Mutations in an antibody Fv modelled against a DsrE family protein

The starting design was an antibody Fv that sat mainly on helices and loops of a DsrE family protein from Verrucomicrobiaceae. All structures and outcomes here were computed, not measured, so every effect on binding is a prediction.

Target sequence: MQRSVIITRNGMGEGDPKLSLILLEKYLTSSLENDDIKDVYAFYNSGVKAPLENKNIYLLLEQVQSKGAEIYFCGTCLEFYGLAQDVNIGKIACMNDIRTVINNSRADFL

Starting design: VH: EVQLVESGGGLVQPGGSLRLSCEASEIEKKPRSMNWVRQAPGKGLEWVSIINYLDPTKYADSVKGRFTISRDNSKNTMYLQMNSLRAEDTAVYYCARRHANEPFAFWGQGTLVTVSS VL: QSVLTQPPSVSAAPGQKVTISCSGSSSNIGAFSVSWYQQLPGTAPKLLIYDSSKRASGIPDRFSGSKSGTSATLGITGLQTGDEADYYCGTFDVSTRRTVFGGGTKLTVL

The predicted pose of the binder on its target:
């Protein structure tokens, strides 16, 4: 069964924005260090900002992709935040693609 | 309010080189993507290149391998190094960028590049 | 050849209305919002419409935009001689991850 990670906000968890980004950075670092990379990483809502406005998270996500993961960014969300031109890894996805990932995988929501 | 000013245009022979500059008058807390867009005489707009804060850069196929976009954030300045220039590169070159969710909200005045024997 | 197709020219008398079309595909206008730019003779382009239908700051309400399917339309009512300009549509193409423009439409006010 396909496994996925869904990043729905600018960081990991609700709370202090700076801490939320630190936690996402640590989550990805720990995943890489333990060779625990999921099949799909999908970003929507303010989640698209995390790797596209934060260099450390972007670099970690490059490593995740190099390990064979697919990375999706919500097109509607990218347009809302004006970040579509900043996408240089992964794919721009429609909501049907994201819904399909969620419905057909064991999804971890961060 | 952001103002963009291009410079470095001029007359150059085919095969020559030029470096264009685009200086921004205002500082944003987080740099956004900056673009070059060109317009040949009597023709429409053609997107040329983009640089974002988080590398990598992108280029139109017509200039790939010949043009290099870069920037110096300490000077709020973007550059376009144009090598191996051809007659079809003759155009007014604009720098442009978005403001919030408004794409290409800011444009410079343009700088003319003429490639002619 | 332009990715987005516009009529080369349109004309109407002062006080009249005109529409300018922009035709694209599912990977550009069908996927992302459309912007419109006015270029007066000898000047840089100026943003008129963004998000397909929203006016940029300082743009009078006689300028309007809409989008349906893979096509977009700029509407101009109460035409003035100062509206003589070239008009360009633009959007983002998700398949190439690049900005694309229409070929431009010359508006003549007779």
């Amino acid at each position: 069964m396909q496994r996925s990670v869904i990043i729905t906000r600018n960081g990991m968890g609700e709370g202090d924005p700076k801490l939320s980004l630190i936690l996402l950075e640590k989550y990805l670092t720990s995943s890489l260090e333990n060779d625990d990379i999921k099949d799909v990483y999908a970003f929507y809502n303010s989640g698209v900002k995390a790797p596209l406005e934060n260099k450390n998270i972007y670099l970690l996500l490059e490593q995740v992709q190099s390990k064979g993961a697919e990375i999706y960014f919500c097109g509607t969300c990218l347009e809302f935040y004006g970040l579509a031109q900043d996408v240089n890894i992964g794919k721009i996805a429609c909501m049907n693609d994201i819904r399909t990932v969620i419905n057909n995988s064991r999804a971890d929501f961060l | 309010e952001v103002q963009l000013v291009e410079s470095g245009g001029g007359l150059v022979q085919p095969g020559g080189s030029l470096r264009l500059s685009c200086e921004a008058s205002e500082i944003e807390k987080k740099p956004r993507s900056m673009n070059w867009v060109r317009q040949a005489p009597g023709k429409g707009l053609e997107w040329v290149s983009i640089i974002n804060y988080l590398d990598p850069t992108k280029y139109a196929d017509s200039v790939k391998g010949r043009f290099t976009i870069s920037r110096d954030n300490s000077k709020n300045t973007m550059y376009l190094q144009m090598n191996s220039l051809r007659a079809e590169d003759t155009a007014v070159y604009y720098c442009a960028r978005r403001h919030a969710n408004e794409p290409f909200a800011f444009w410079g005045q343009g700088t003319l590049v003429t490639v002619s024997s | 050849q332009s990715v987005l197709t516009q009529p080369p020219s349109v004309s109407a008398a002062p006080g009249q209305k005109v529409t300018i079309s922009c035709s694209g595909s599912s990977s550009n206008i069908g996927a992302f919002s459309v912007s419109w730019y006015q270029q007066l003779p000898g000047t840089a382009p100026k943003l008129l419409i963004y998000d397909s239908s929203k006016r940029a700051s300082g743009i009078p309400d006689r300028f309007s935009g809409s989008k349906s399917g893979t096509s977009a339309t700029l509407g101009i009512t109460g035409l003035q001689t100062g509206d003589e300009a070239d008009y360009y549509c633009g959007t983002f193409d998700v398949s190439t991850r690049r900005t694309v423009f229409g070929g431009g439409t010359k508006l003549t006010v007779l």

Numbering is sequential along each chain, and binder residues are marked heavy-chain or light-chain. Heavy-chain CDR-H2 reached from target L52–K55 to target Q85–V87, while CDR-H1 met target E53 and D86 and CDR-H3 met target G82. Light-chain CDR-L1 lay against target E79, and CDR-L3 covered target A84, Q85, G90 and I92. Each variant was made from, and compared with, the best design so far, called the incumbent.

1. Heavy-chain L54G (CDR-H2) was combined with light-chain F32V (CDR-L1). The leucine had rested on target L52, E53, N54 and K55, and the phenylalanine on target G75, E79 and A84. Predicted binding was far weaker, and the starting design was retained. The variant could not be placed on the target with confidence. Shrinking both side chains probably removed too much packing, although their separate costs were unknown.

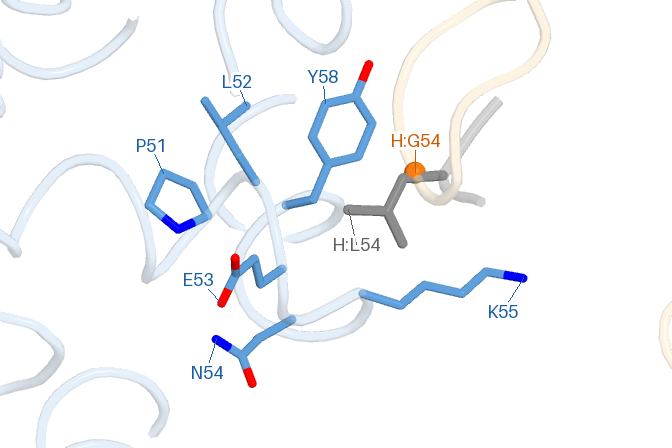
Heavy-chain L54G, overlaid on the starting pose beside target P51–K55 and Y58, with the old side chain gray, the new residue orange and the target blue. Dashes in these pictures mark polar contacts in a single prediction; only those that persist from model to model count as bonds in the text.

2. This variant carried heavy-chain D55N (CDR-H2) and light-chain S33T (CDR-L1). The aspartate had only grazed target Y58 and N88, while the serine hydrogen-bonded to target E79 through both backbone and side chain. Predicted binding was essentially unchanged, so neither mutation was kept. The asparagine found no lasting contact. The threonine preserved both kinds of hydrogen bond and added packing on target E79, which also no longer lay close to the like-charged light-chain D51. Either hydroxyl side chain appeared able to serve this glutamate.

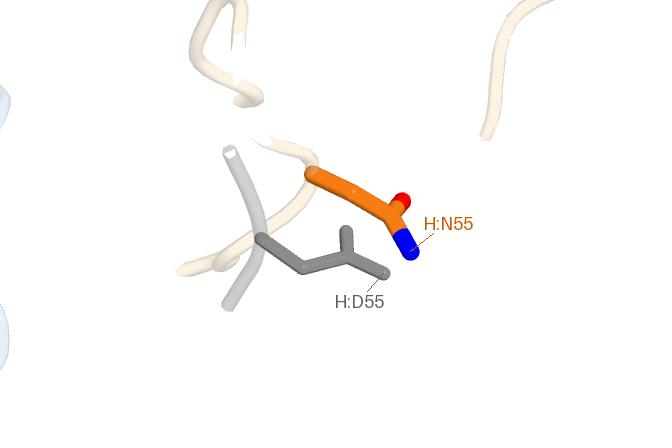
Heavy-chain D55N, with no target residue near enough to be drawn.

3. Light-chain R97K replaced a CDR-L3 arginine that hydrogen-bonded to the backbone of target G90. The mutation was expected to help, and the variant became the incumbent. Lysine kept that bond and also packed against target V87. Its slimmer tip may have fitted this loop better while still offering a positively charged donor to the backbone.

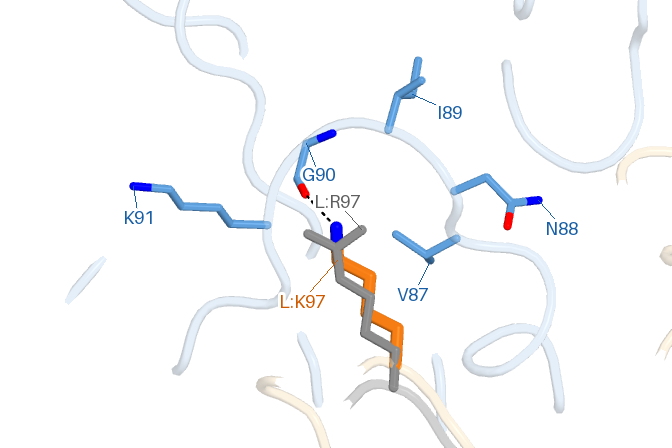
Light-chain R97K beside target V87, N88, I89, G90 and K91.

4. Heavy-chain I50Y (CDR-H2) was paired with light-chain V94F (CDR-L3). The original side chains had packed on target Q85 and I92, respectively. Together the mutations were expected to hurt, and both were dropped. The tyrosine touched target Q85 and D86 and hydrogen-bonded to the latter, and the phenylalanine stayed on target I92. However, light-chain F32 lost target A84, and light-chain D51 moved away from target E79. The added bulk may have shifted the Fv, but neither ring could be blamed individually.

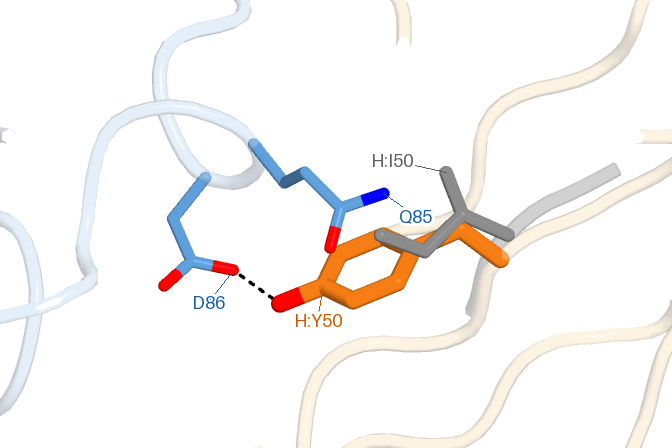
Heavy-chain I50Y beside target Q85 and D86.

5. Heavy-chain L54F was tested with heavy-chain E102N. In the incumbent, the leucine lay on target L52–K55 and Y58, whereas the CDR-H3 glutamate had no persistent contact. Predicted binding was stronger, and both mutations were carried forward. The phenylalanine touched the same residues as the leucine, and the asparagine remained free of the target. A broader ring may have covered the patch more fully, or losing a negative charge may have suited this acidic surface; the variant did not separate these possibilities.

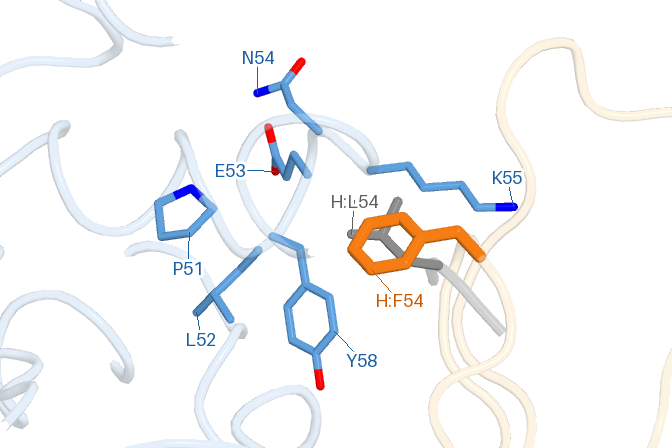
Heavy-chain L54F beside target P51–K55 and Y58.

6. Heavy-chain N52Y altered a CDR-H2 asparagine that packed against target D86. On its own, this mutation made predicted binding much weaker, and it was discarded. No reliable pose emerged. The likeliest explanation was that a tyrosine ring was too large for the space between the loop and target D86.

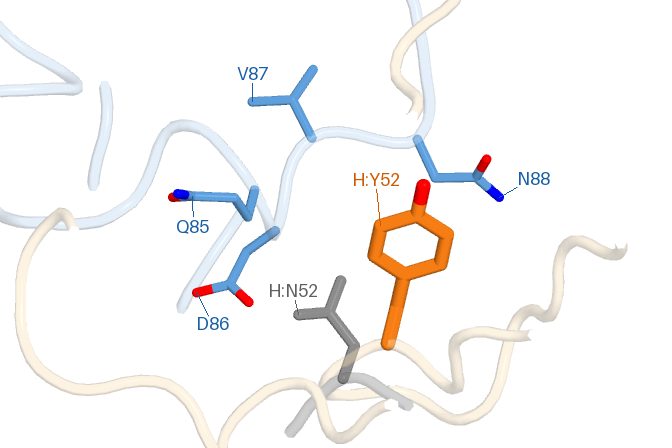
Heavy-chain N52Y near target Q85, D86, V87 and N88.

7. Heavy-chain N52Y was next combined with heavy-chain F104Y (CDR-H3). The asparagine had sat against target D86, and the phenylalanine had just brushed target Q85. The pair was expected to hurt severely, leaving the incumbent in place. Again the pose was uncertain. Because N52Y alone had produced a similar result, all that could be said of F104Y was that it did not compensate.

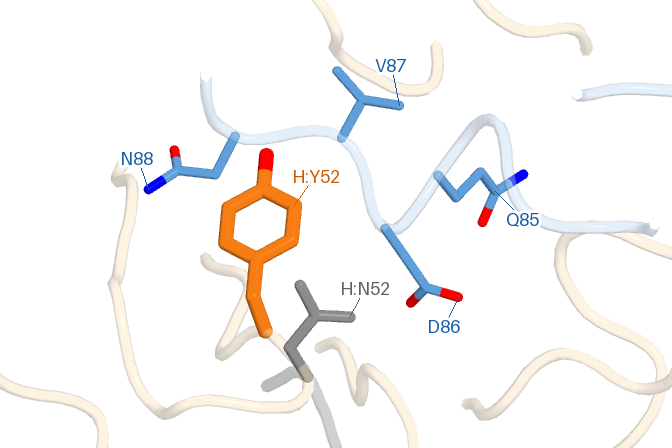
Heavy-chain N52Y in the double mutant, near target Q85–N88.

8. This variant introduced heavy-chain K58L (CDR-H2) and heavy-chain N101H (CDR-H3). The lysine had hydrogen-bonded to the backbone of target Q85 and V87 and packed on target N88; the asparagine had made only glancing contact with target E79, F80 and G82. Predicted binding weakened, and neither mutation was adopted. The histidine packed on target F80 and bonded to its backbone, and heavy-chain R32 formed a salt bridge with target E53. The leucine, which has no side-chain donor, scarcely reached target N88. Losing the lysine's backbone bonds plausibly outweighed the new contacts.

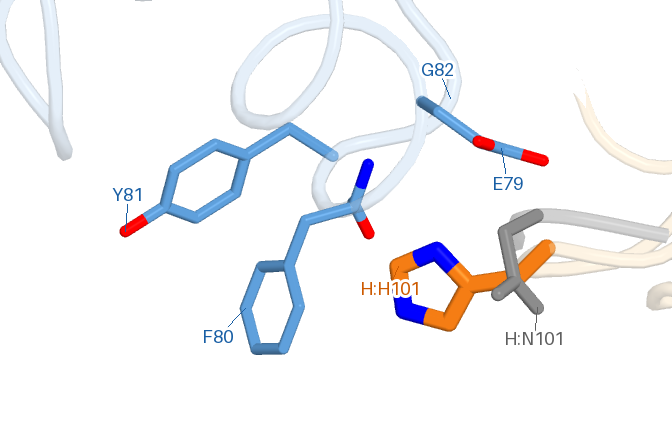
Heavy-chain N101H beside target E79, F80, Y81 and G82.

9. Heavy-chain K30E (CDR-H1) was made together with light-chain F32M. The lysine had formed a salt bridge with target E53, and the phenylalanine had covered target G75, E79 and A84. This combination was expected to help and replaced the incumbent. The glutamate had no stable contact, the methionine packed only on target E79, and light-chain K97 gained a hydrogen bond to the backbone of target N88. A flexible methionine may have let the light chain settle differently, but the contacts did not clearly explain the gain or assign it to either mutation.

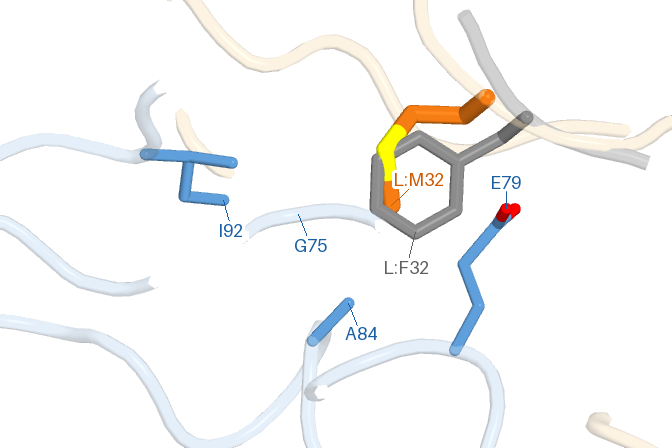
Light-chain F32M with target G75, E79, A84 and I92.

10. Heavy-chain D55G removed a CDR-H2 side chain that by then had no consistent target contact. The result was stronger predicted binding, and the glycine was retained. It made no contact either, and neighbouring heavy-chain P56 stopped packing on target N88, so the contacts offered no explanation. Asparagine here had brought no gain in variant 2, albeit alongside another mutation, which suggested that glycine's backbone freedom mattered more than the loss of charge.

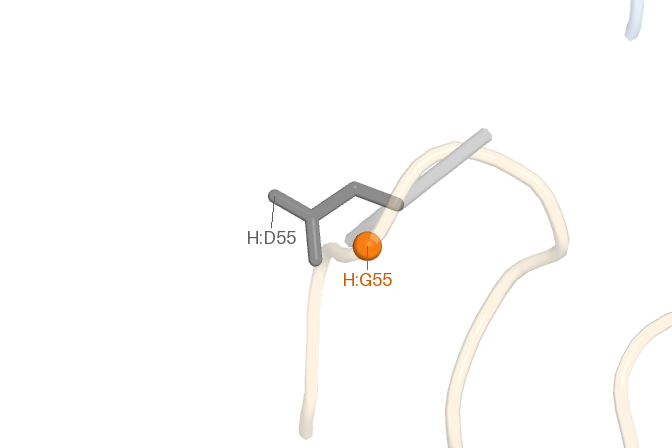
Heavy-chain D55G, with no target residue within drawing range.

11. Heavy-chain N52Y was paired with the adjacent heavy-chain Y53R. The asparagine now hydrogen-bonded to target D86, while the original tyrosine had no regular contact. Predicted binding fell sharply, and the incumbent stood. The new tyrosine lay across target D86, V87 and N88, and the arginine touched target E53. Heavy-chain R98 gained a salt bridge with target D86, and heavy-chain N101 bonded to the backbone of target F80 and G82. However, heavy-chain I50 left target Q85, and heavy-chain K58 lost its bonds to target Q85 and V87. The ring apparently displaced CDR-H2 from these anchors.

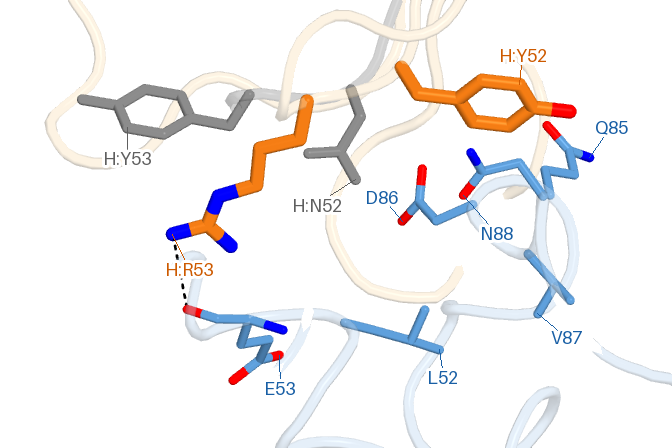
Heavy-chain N52Y and Y53R with target L52, E53 and Q85–N88.

12. Light-chain F92Y added a hydroxyl to a CDR-L3 ring that packed on target A84, Q85 and I92. The change was expected to hurt and was not kept. Tyrosine maintained that packing and added a hydrogen bond to the backbone of target A84. The contacts therefore did not account for the loss, though burying a polar group may have cost more than the bond returned.

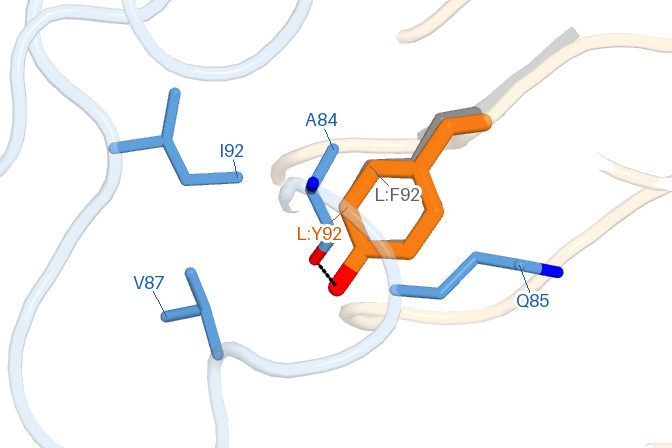
Light-chain F92Y among target A84, Q85, V87 and I92.

13. Heavy-chain N52Y was tested with heavy-chain A100D (CDR-H3). The asparagine had bonded to target D86, and the alanine had lightly touched target Y81 and G82. With predicted binding far weaker, the variant was set aside. The tyrosine packed on target D86 and N88, while the aspartate's contacts stayed marginal. Heavy-chain S33 and R98 formed new bonds with target D86, as did heavy-chain F54 with target N88. Yet heavy-chain P56 left target Y58, and heavy-chain K58 again lost its backbone bonds, consistent with the ring displacing the loop.

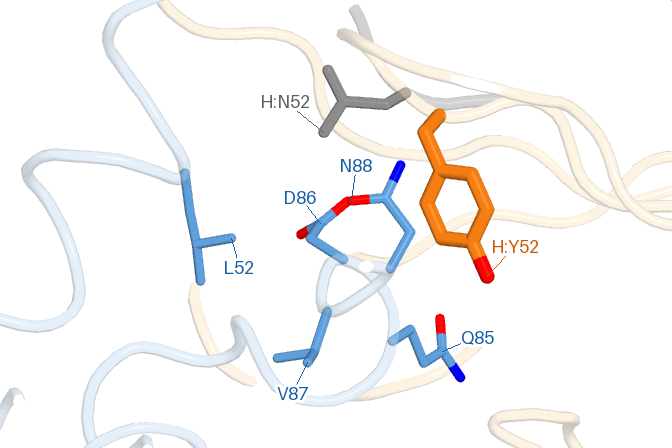
Heavy-chain N52Y with target L52 and Q85–N88.

14. Heavy-chain Y53R and A100D were then combined. The tyrosine had lacked a steady partner, and the alanine had skimmed target Y81 and G82. Predicted binding was weaker, so the incumbent remained. The arginine packed on target E53 without forming a salt bridge, and the aspartate made no lasting contact. Neither new charge found a partner, which may explain the loss. The penalty was smaller than when either mutation accompanied N52Y, again implicating tyrosine at heavy-chain position 52.

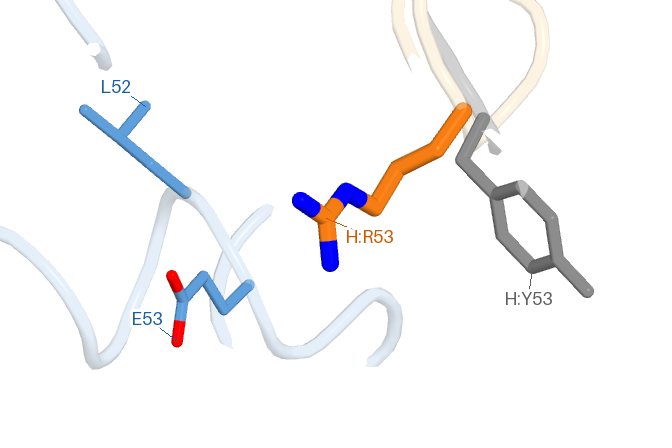
Heavy-chain Y53R beside target L52 and E53.

15. Heavy-chain N52Q was combined with heavy-chain R98V (CDR-H3). The asparagine had bonded to target D86; the arginine had bonded to the backbone of target Y81 and G82 and packed on the latter. The pair was expected to make little difference and was not adopted. Glutamine packed on target D86 and bonded to its backbone, whereas valine only grazed target G82 and Q85. Heavy-chain N35 gained a hydrogen bond to target Q85 as light-chain T99 lost one, and light-chain M32 reached target I92. These gains and losses may have cancelled.

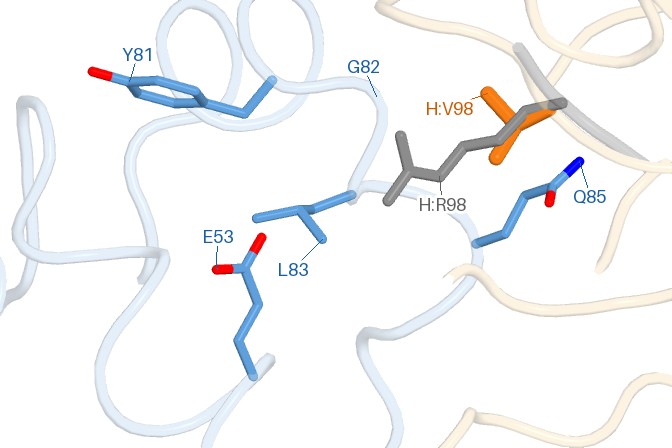
Heavy-chain R98V with target E53, Y81, G82, L83 and Q85.

Variant 10 was the best design overall. It carried heavy-chain K30E, L54F, D55G and E102N and light-chain F32M and R97K. Its interface was modelled with confidence, and its predicted binding was much stronger than that of the starting design.

Final design: VH: EVQLVESGGGLVQPGGSLRLSCEASEIEKEPRSMNWVRQAPGKGLEWVSIINYFGPTKYADSVKGRFTISRDNSKNTMYLQMNSLRAEDTAVYYCARRHANNPFAFWGQGTLVTVSS VL: QSVLTQPPSVSAAPGQKVTISCSGSSSNIGAMSVSWYQQLPGTAPKLLIYDSSKRASGIPDRFSGSKSGTSATLGITGLQTGDEADYYCGTFDVSTKRTVFGGGTKLTVL

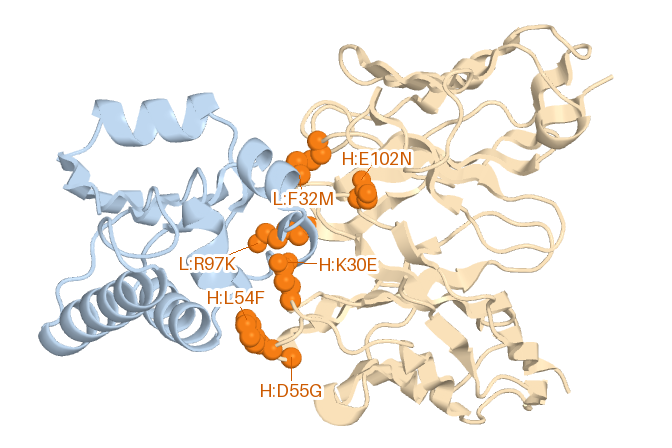
The final complex, with the target pale blue, the binder pale orange and side chains that differ from the start shown as orange spheres.

The predictions favored a binder that met target Q85–V87 with hydrogen-bonding side chains: serine at heavy-chain position 33, an amide at 52 and lysine at 58, supported by packing from heavy-chain I50. They favored a large hydrophobic residue at heavy-chain 54 over target L52–K55, followed by glycine at 55. On the light chain, the preferred design placed methionine at 32 and a small hydroxyl residue at 33 against target E79, phenylalanine at 92 and valine at 94 against target I92, and lysine at 97 by the target G90 backbone. Heavy-chain R98 also bonded to the target backbone, but could be exchanged alongside N52Q with little predicted effect.

The clearest substitutions to avoid were tyrosine at heavy-chain 52 and, less severely, at light-chain 92. Tested only in pairs, shrinking heavy-chain 54 and light-chain 32, enlarging heavy-chain 50 and light-chain 94, replacing heavy-chain K58 alongside N101H, and charging heavy-chain 53 and 100 were also disfavored. An added hydrogen bond was not, by itself, a reliable sign of stronger predicted binding.